Side-chain changes in an antibody Fv modelled against UbiX

The target was the bacterial flavin prenyltransferase UbiX: MSREIIVGITGASGAVYARRLIEELASYRDVVLHVIASSAGRYVYEFEIGEDISKDLPDGVRFYQAGDFTAPFVSGSHRFNAMVVVPCTMATMAAIASGTGRNIIHRTADVCLKERRLLILVPRETPLNMVHIENMLKCARMGAVILPAMPAFYHKPESLNDLVDFIVARIMEHLGIQNDLIKPWPSVISDPS

The starting Fv, with its heavy chain (HC) and light chain (LC) each numbered sequentially: VH: EVQLQQPGPVLVKPGPSVKISCKASGFPFTDSYIHWVKQSHGKSLEWIGLVKAYNGRKYYNQQFKGKATLTVDTSSSTAYMDLNSLTSEDSAVYYCTRSTWTKWYLQVWGTGTTVTVSS VL: QIVLTQSPALMAASPGEKVTITCSVSSSISTSSLHWYQQKSETSPKPWIYGASKLLSGVPVRFSGSGSGTSYSLTISSMEAEDAATYYCQQFVDHQGTFGGGTKLEIK

Here is the predicted structure of the unmutated complex.
Amino acid sequence: MSREIIVGITGASGAVYARRLIEELASYRDVVLHVIASSAGRYVYEFEIGEDISKDLPDGVRFYQAGDFTAPFVSGSHRFNAMVVVPCTMATMAAIASGTGRNIIHRTADVCLKERRLLILVPRETPLNMVHIENMLKCARMGAVILPAMPAFYHKPESLNDLVDFIVARIMEHLGIQNDLIKPWPSVISDPS
Amino acid sequence: EVQLQQPGPVLVKPGPSVKISCKASGFPFTDSYIHWVKQSHGKSLEWIGLVKAYNGRKYYNQQFKGKATLTVDTSSSTAYMDLNSLTSEDSAVYYCTRSTWTKWYLQVWGTGTTVTVSS
Amino acid sequence: QIVLTQSPALMAASPGEKVTITCSVSSSISTSSLHWYQQKSETSPKPWIYGASKLLSGVPVRFSGSGSGTSYSLTISSMEAEDAATYYCQQFVDHQGTFGGGTKLEIK
């Protein structure tokens, strides 16, 4: 039995989180992976990563432009397990919060909410204003997981990749996919009881 | 051109360990998954495990857990395999090989290192 | 753990004969996970076919790969002397790789 996961890429900084998430998910037999990018998401990805996401994906991973409404998962009758929007712009957050979406990233997120499927939103914005915070609250109240790109340092990262792996690991744990991307909290400290 | 350099043949005694290097060149090392393959007497190939160069994460064939330890040194673009507790059954040719995250077939092969564990 | 069983273990073919080597997989895998390697005496294996059917650069067009699910094959439409080698199938799923036992192909 396979899991069908949709990854949406929007135009916030942090394309590396999407790259590493897709890389890790694509290595599992039980995962069917679809990748959507907005025009801005595709641009930021190429700028930060140096690759065109539409052309540099593993075999079996299908890419969709955000304007392609022929994608099967835009219908609630197509069953898929989860969507991750990474990175998630505050404009995308707002469109989801208000139900005013115009593209298939917004539509697929809307399907998650109405069908009670897992929706993970990974915002990357600093600082936040009041509208940003209110829209995140609305999405959380509707059942979305708000998982900001705010890596921890208690695992004593030695590289930028360790910070990225923290966020990817947290996403994968919420997807129900076991992984060992992050070092465990030291046992002496992590069991203070 | 992507190249994987391995040392020549080694002769070792039973019991201690041996460390085999695999130096990569011709491509950014951090984009590589470095795999290790054993080919013992006869013609069978056995996959030992892999290490992802960018984060050092390791995955092992269960049969080699505890026998092999895989590491990478990104500053020298080199992967290593340690074999411990050597017995005559460890005598084999050991290859390092390279794949990427988009193409998982073993694209580049080292020339192999013959390990002979004298009885 | 996924087990790959190659058949036959050893075979010979005359020049011009069609050769078929099979690889049976203990549970269903995607075609993108199945690969073939050619190894000649005293050399490293070479990637030959990837994703079940895609030929590597320099592989003669007389080679083809096919299959799905649990059954895969490598076919040589017309055997040539240079094709004598050992062929291995291999899969990667869930960060685990497995090789078949190999098929030694000799020229008559």

Every structure and outcome below reflects how a computer model saw the interface, and none comes from an experiment.

1. The first variant combined HC T102K in CDR-H3 with LC D94N in CDR-L3. The threonine had rested against target loop residues L57 and P58, while the aspartate had packed on target Y28 and hydrogen-bonded to the backbone of S27 and R29. Predicted binding was essentially unchanged, so the starting design remained the incumbent. The lysine formed a salt bridge with target D56 and a backbone hydrogen bond with D59, but gave up the threonine's packing. The asparagine kept the aspartate's contacts and also lay against R29. Either both changes mattered little or their effects cancelled.

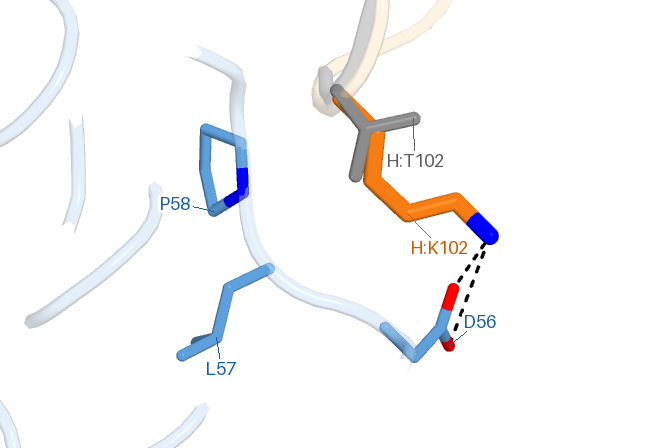
HC T102K beside target D56, L57 and P58, with the old side chain in gray, the new one in orange and target residues in blue. Throughout, dashed lines are the polar contacts of just the one model drawn; a bond that most other predictions lack is treated as absent in the text.

2. HC T102K was next paired with LC S33F in CDR-L1. The threonine had packed on target L57 and P58, and the serine had made no consistent contact. This variant was a better predicted binder and became the incumbent. Here the lysine bridged to target E51 and D56, hydrogen-bonded to D59 through its backbone and preserved the packing on L57 and P58. Lysine plausibly suited this loop by offering a greasy stem to the nonpolar residues and a charged tip to the acids. The phenylalanine only grazed target A26, Y28 and R29, and HC Y54 lost a hydrogen bond to target E24. Since the lysine sat differently than in variant 1, the gain could not be assigned to either change alone.

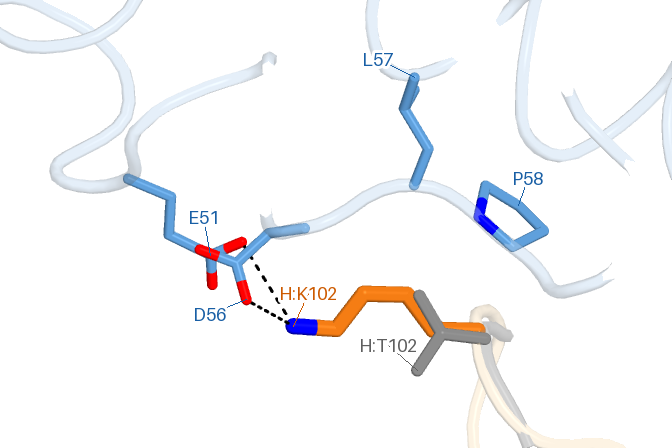
HC T102K with target E51, D56, L57 and P58.

3. This variant carried HC Y33K in CDR-H1 and HC R57K in CDR-H2. The tyrosine had hydrogen-bonded to E23 on a target helix. The arginine had lain along target D180 and L181, bonding to the backbone of both and forming a salt bridge with D180. The modelled interface deteriorated sharply, and both changes were discarded. HC K33 hardly reached E23, despite their opposite charges. HC K57 kept its packing and backbone bond at D180 but lost the salt bridge and L181, and LC H95 stopped packing on target S27. A flexible lysine may have been a poor substitute for a rigid ring that held a hydroxyl in place, although the pairing left the blame uncertain.

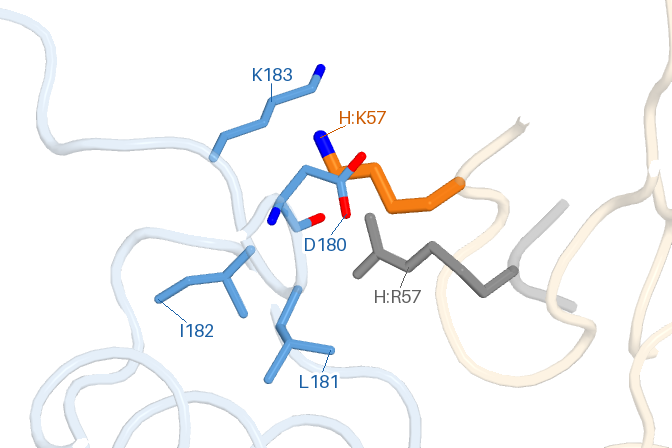
HC R57K with target D180, L181, I182 and K183.

4. LC S32H changed a CDR-L1 serine that had sat against target D59. On its own, it was predicted to improve binding, and it was carried forward. The histidine covered both D59 and G60 of the target loop, and neighbouring LC F33 now packed on target S27. Glycine leaves the backbone exposed, so a flat, polar ring probably found surface there that serine was too short to cover.

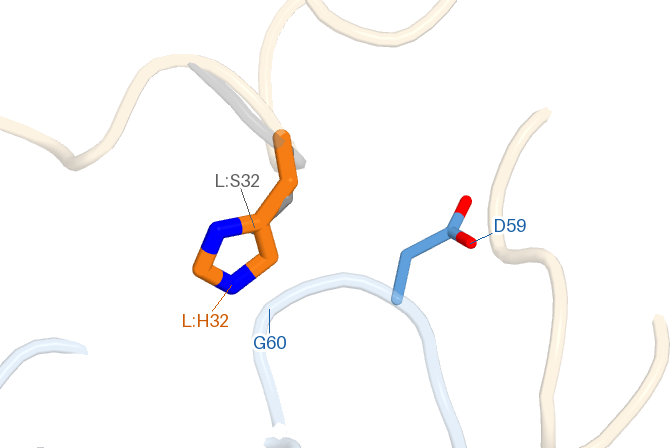
LC S32H with target D59 and G60.

5. Two CDR-H3 tryptophans were replaced together, by HC W101F and HC W104R. The first had packed on target R19, E23 and P58, and the second on A26 and S27. The result was a predicted gain, and this variant took over as the incumbent. The phenylalanine retained its predecessor's contacts and added target D56 and L57, lying between the helix and the acidic loop. The arginine hydrogen-bonded to target S27 and the backbone of E23 while packing on P58. Nearby, HC K52 gained a salt bridge and HC Y54 a hydrogen bond to target E23, though HC Y54 left target R20 and HC K102 lost its D56 salt bridge and L57 packing. Removing bulk may have let the binder settle more closely around E23, but this variant did not separate the two contributions.

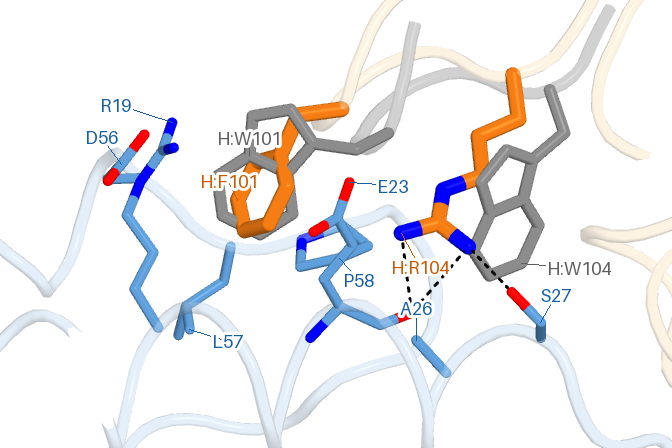
HC W101F and HC W104R with target R19, E23, A26, S27, D56, L57 and P58.

6. LC D94E lengthened an acid in CDR-L3. In the incumbent's model, the aspartate had bonded to the backbone of target S27 and R29 and formed a salt bridge with R29. The change made no appreciable difference to predicted binding and was not kept. Glutamate preserved the backbone bond to S27 and packed on target Y28, but lost hold of R29. LC F33 also gained Y28, while HC R104 lost its bond to target S27 and LC H95 lost contact with E24 and Y28. The bond shared by aspartate, asparagine and glutamate here came from the main chain, which may explain the tolerance.

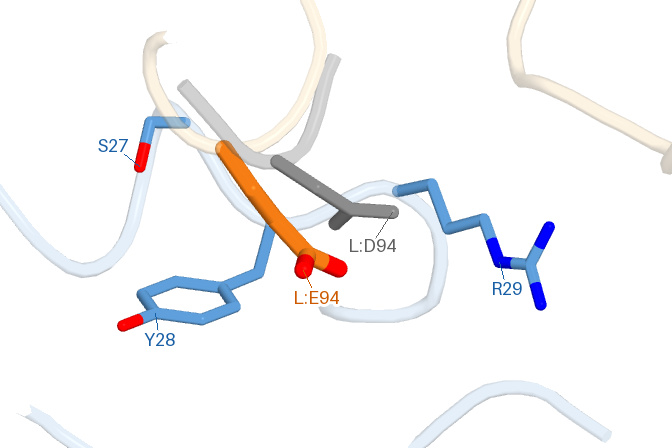
LC D94E with target S27, Y28 and R29.

7. HC D31K reversed the charge of a CDR-H1 residue that had no lasting contact with the target. The modelled interface improved, giving a new incumbent. The lysine formed a salt bridge with E51 in a target loop, and no other contacts shifted. The likely reason was electrostatic: a short acid near an acidic region had been replaced by a base long enough to reach a partner.

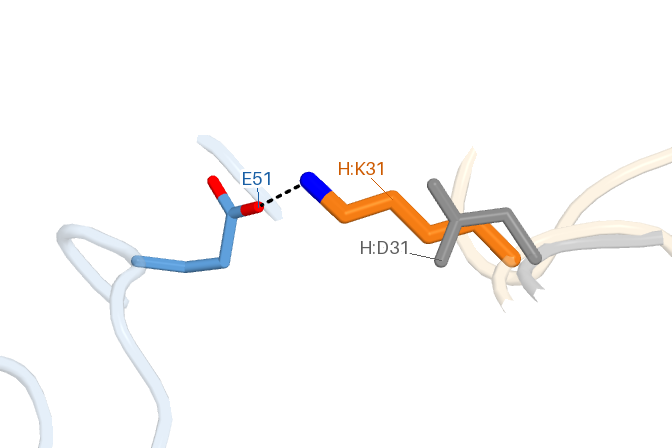
HC D31K with target E51.

8. HC R104Y put an aromatic ring back in CDR-H3, where the arginine had bonded to target S27 and the E23 backbone and packed on P58. A large predicted loss followed, and the arginine stayed. Tyrosine replaced those contacts with a hydrogen bond to the backbone of target A26. HC Y54 also lost its backbone bond to target N161, and LC F33 came away from R29. New contacts from LC D94 to target Y28 and LC H95 to target S27 did not compensate. The site seemed to favor a flexible hydrogen-bond donor that could span helix and loop, and the stiff ring may have disturbed the wider fit.

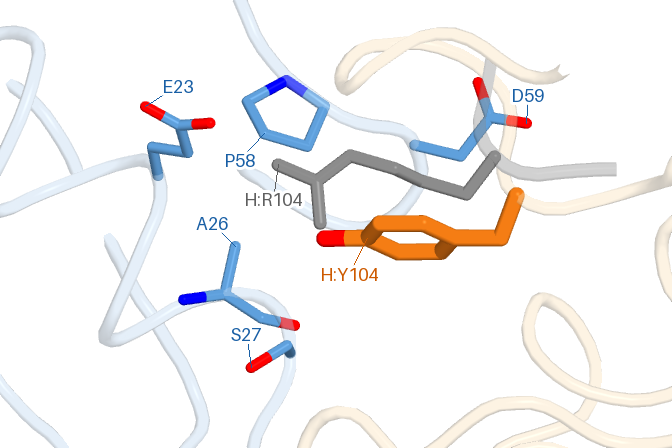
HC R104Y with target E23, A26, S27, P58 and D59.

9. HC Y59M replaced a CDR-H2 tyrosine that had hydrogen-bonded to target E24. The variant was neither a better nor a poorer predicted binder, so the incumbent stood. Methionine had no hydroxyl to offer and only brushed E24. The lost bond was apparently dispensable, perhaps because HC K52 and LC H95 already engaged that glutamate.

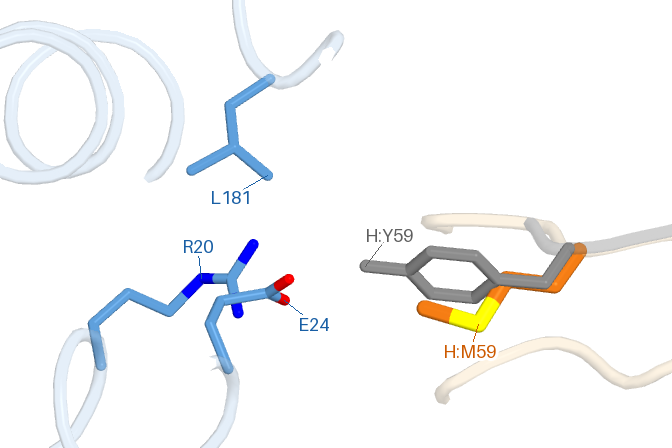
HC Y59M with target R20, E24 and L181.

10. HC R104S was combined with LC F33L. The arginine had linked target E23, S27 and P58, and the phenylalanine had packed on target S27 and R29. Together the changes were predicted to impair binding, and neither was retained. Serine made no sustained contact, and leucine reached only S27. LC H95 lost its packing on S27, although LC H32 gained a bond to the target D59 backbone. Both smaller side chains probably left useful surface uncovered. The result agreed with variant 8 on the value of the arginine, but the leucine could have contributed too.

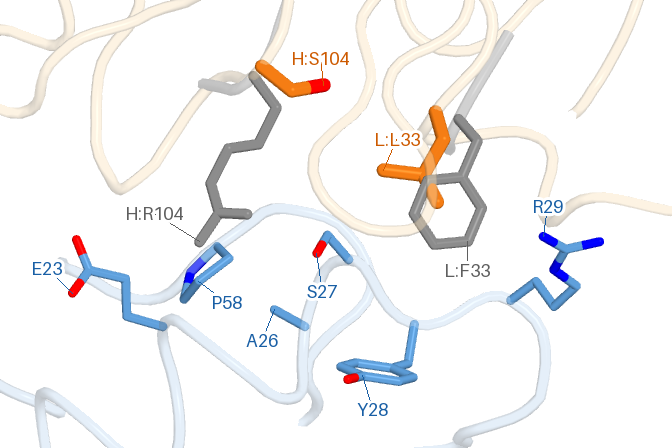
LC F33L and HC R104S with target E23, A26, S27, Y28, R29 and P58.

11. HC R57K returned, this time with LC S27D in CDR-L1. By now the arginine formed a salt bridge with target D165, packed on L181 and bonded to its backbone, and lay near the like-charged R20. The serine had hydrogen-bonded to target R29. Predicted binding held level, and the incumbent was unchanged. Lysine reproduced the arginine's favorable contacts without the close approach to R20, and aspartate turned the bond with R29 into a salt bridge. Exposed salt bridges often add little because water competes for the charges. The apparent tolerance of HC K57 also pointed toward HC Y33K as the main problem in variant 3, though the background and partner change differed.

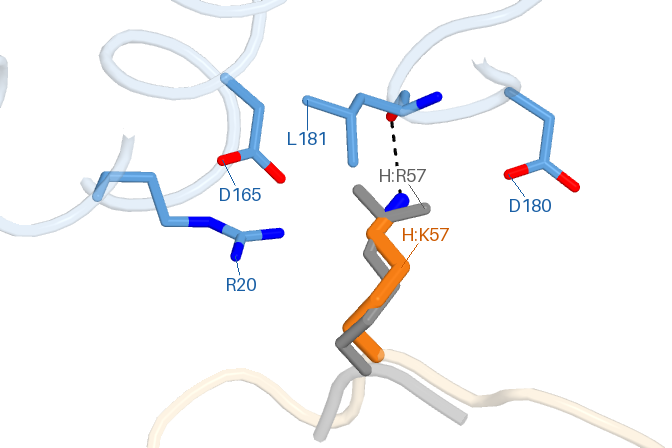
HC R57K with target R20, D165, D180 and L181.

12. LC S28F enlarged a CDR-L1 serine that had only skimmed target R29. The modelled interface was no better or worse, and the serine stayed. The ring made equally marginal contact with R29. This position probably lay too far toward the rim for extra bulk to bury anything.

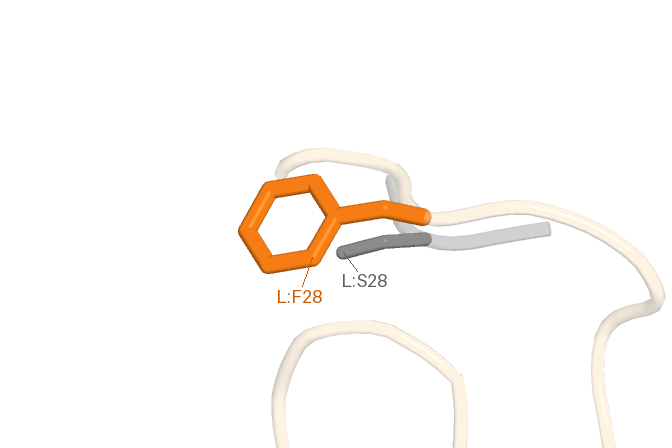
LC S28F, with no target residue near enough to be drawn.

13. HC K31N and HC F101M were tried together. The lysine had paired with target E51, and the phenylalanine had packed on target R19, E23, D56, L57 and P58. This was a poorer predicted binder and was set aside. Asparagine had no stable partner, while methionine kept R19, E23 and D56 but missed L57 and P58. A new bond from HC Y54 to target R20 and new packing of HC K102 on target K55 did not make up the difference. Losing the E51 salt bridge probably hurt, given variant 7, so methionine's own effect remained unclear.

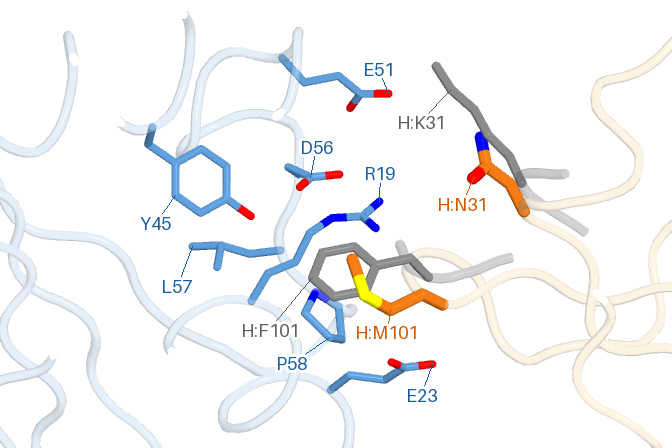
HC F101M and HC K31N with target R19, E23, Y45, E51, D56, L57 and P58.

14. HC F101W restored the original tryptophan in place of the phenylalanine that lay against target R19, E23, D56, L57 and P58. The change was predicted to impair binding, so phenylalanine was kept. Tryptophan held all those contacts, added target I22 and hydrogen-bonded to D56, so the contacts alone did not explain the loss. The larger ring may have fitted with some strain. As a single change, it did show that the model preferred phenylalanine in this background.

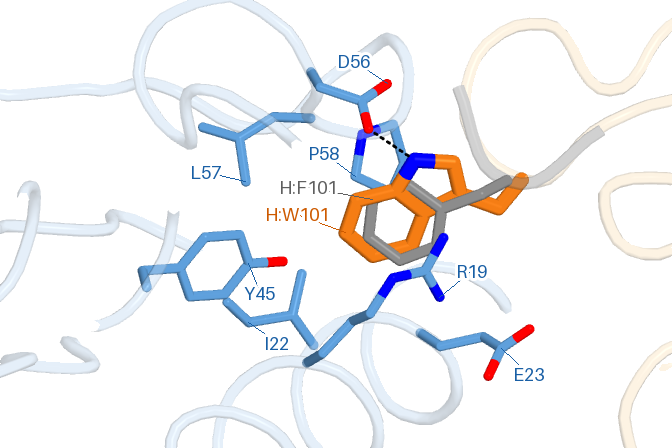
HC F101W with target R19, I22, E23, Y45, D56, L57 and P58.

15. HC K103R exchanged one base for another in CDR-H3, where the lysine had packed on target D59 and formed a salt bridge with it. There was no clear predicted gain or loss, and the incumbent remained. Arginine made the same contacts, and LC D94 picked up packing on target Y28. Either long, positive side chain appeared adequate for D59.

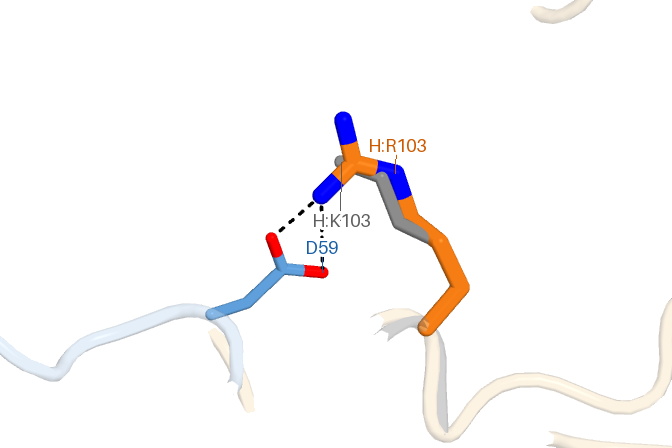
HC K103R with target D59.

The best design overall was variant 7, a far better predicted binder than the start, with a confidently modelled interface. It carried HC D31K, W101F, T102K and W104R, together with LC S32H and S33F.

Its sequence was: VH: EVQLQQPGPVLVKPGPSVKISCKASGFPFTKSYIHWVKQSHGKSLEWIGLVKAYNGRKYYNQQFKGKATLTVDTSSSTAYMDLNSLTSEDSAVYYCTRSTFKKRYLQVWGTGTTVTVSS VL: QIVLTQSPALMAASPGEKVTITCSVSSSISTHFLHWYQQKSETSPKPWIYGASKLLSGVPVRFSGSGSGTSYSLTISSMEAEDAATYYCQQFVDHQGTFGGGTKLEIK

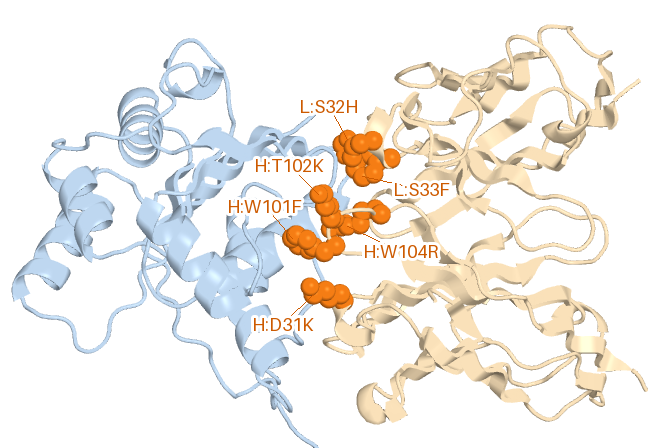
The whole final complex, with the target in pale blue, the binder in pale orange and the side chains that differ from the start as orange spheres.

The predictions favored a binder that met this acidic face of UbiX with well-placed bases: lysine at HC 31 for target E51, lysine or arginine at HC 103 for D59, and probably either at HC 57 for D165. At the centre, they favored phenylalanine at HC 101 between the target's R19–E23 helix and D56–P58 loop, and arginine at HC 104 to join E23, S27 and P58. HC Y33, K52 and Y54 surrounded target E23, though of these only HC Y33 was changed, and never alone. On the light chain, the model preferred histidine at LC 32 over target D59 and G60. HC K102 along the acidic loop and LC F33 against target S27 and R29 were supported as a pair.

The predictions argued against tyrosine at HC 104 and tryptophan at HC 101. Less directly, they disfavored serine at HC 104, lysine at HC 33 and giving up the positive charge at HC 31. The changes tried at HC 59 and LC 27, 28 and 94 offered no predicted advantage, and neither added bulk nor an extra salt bridge guaranteed one.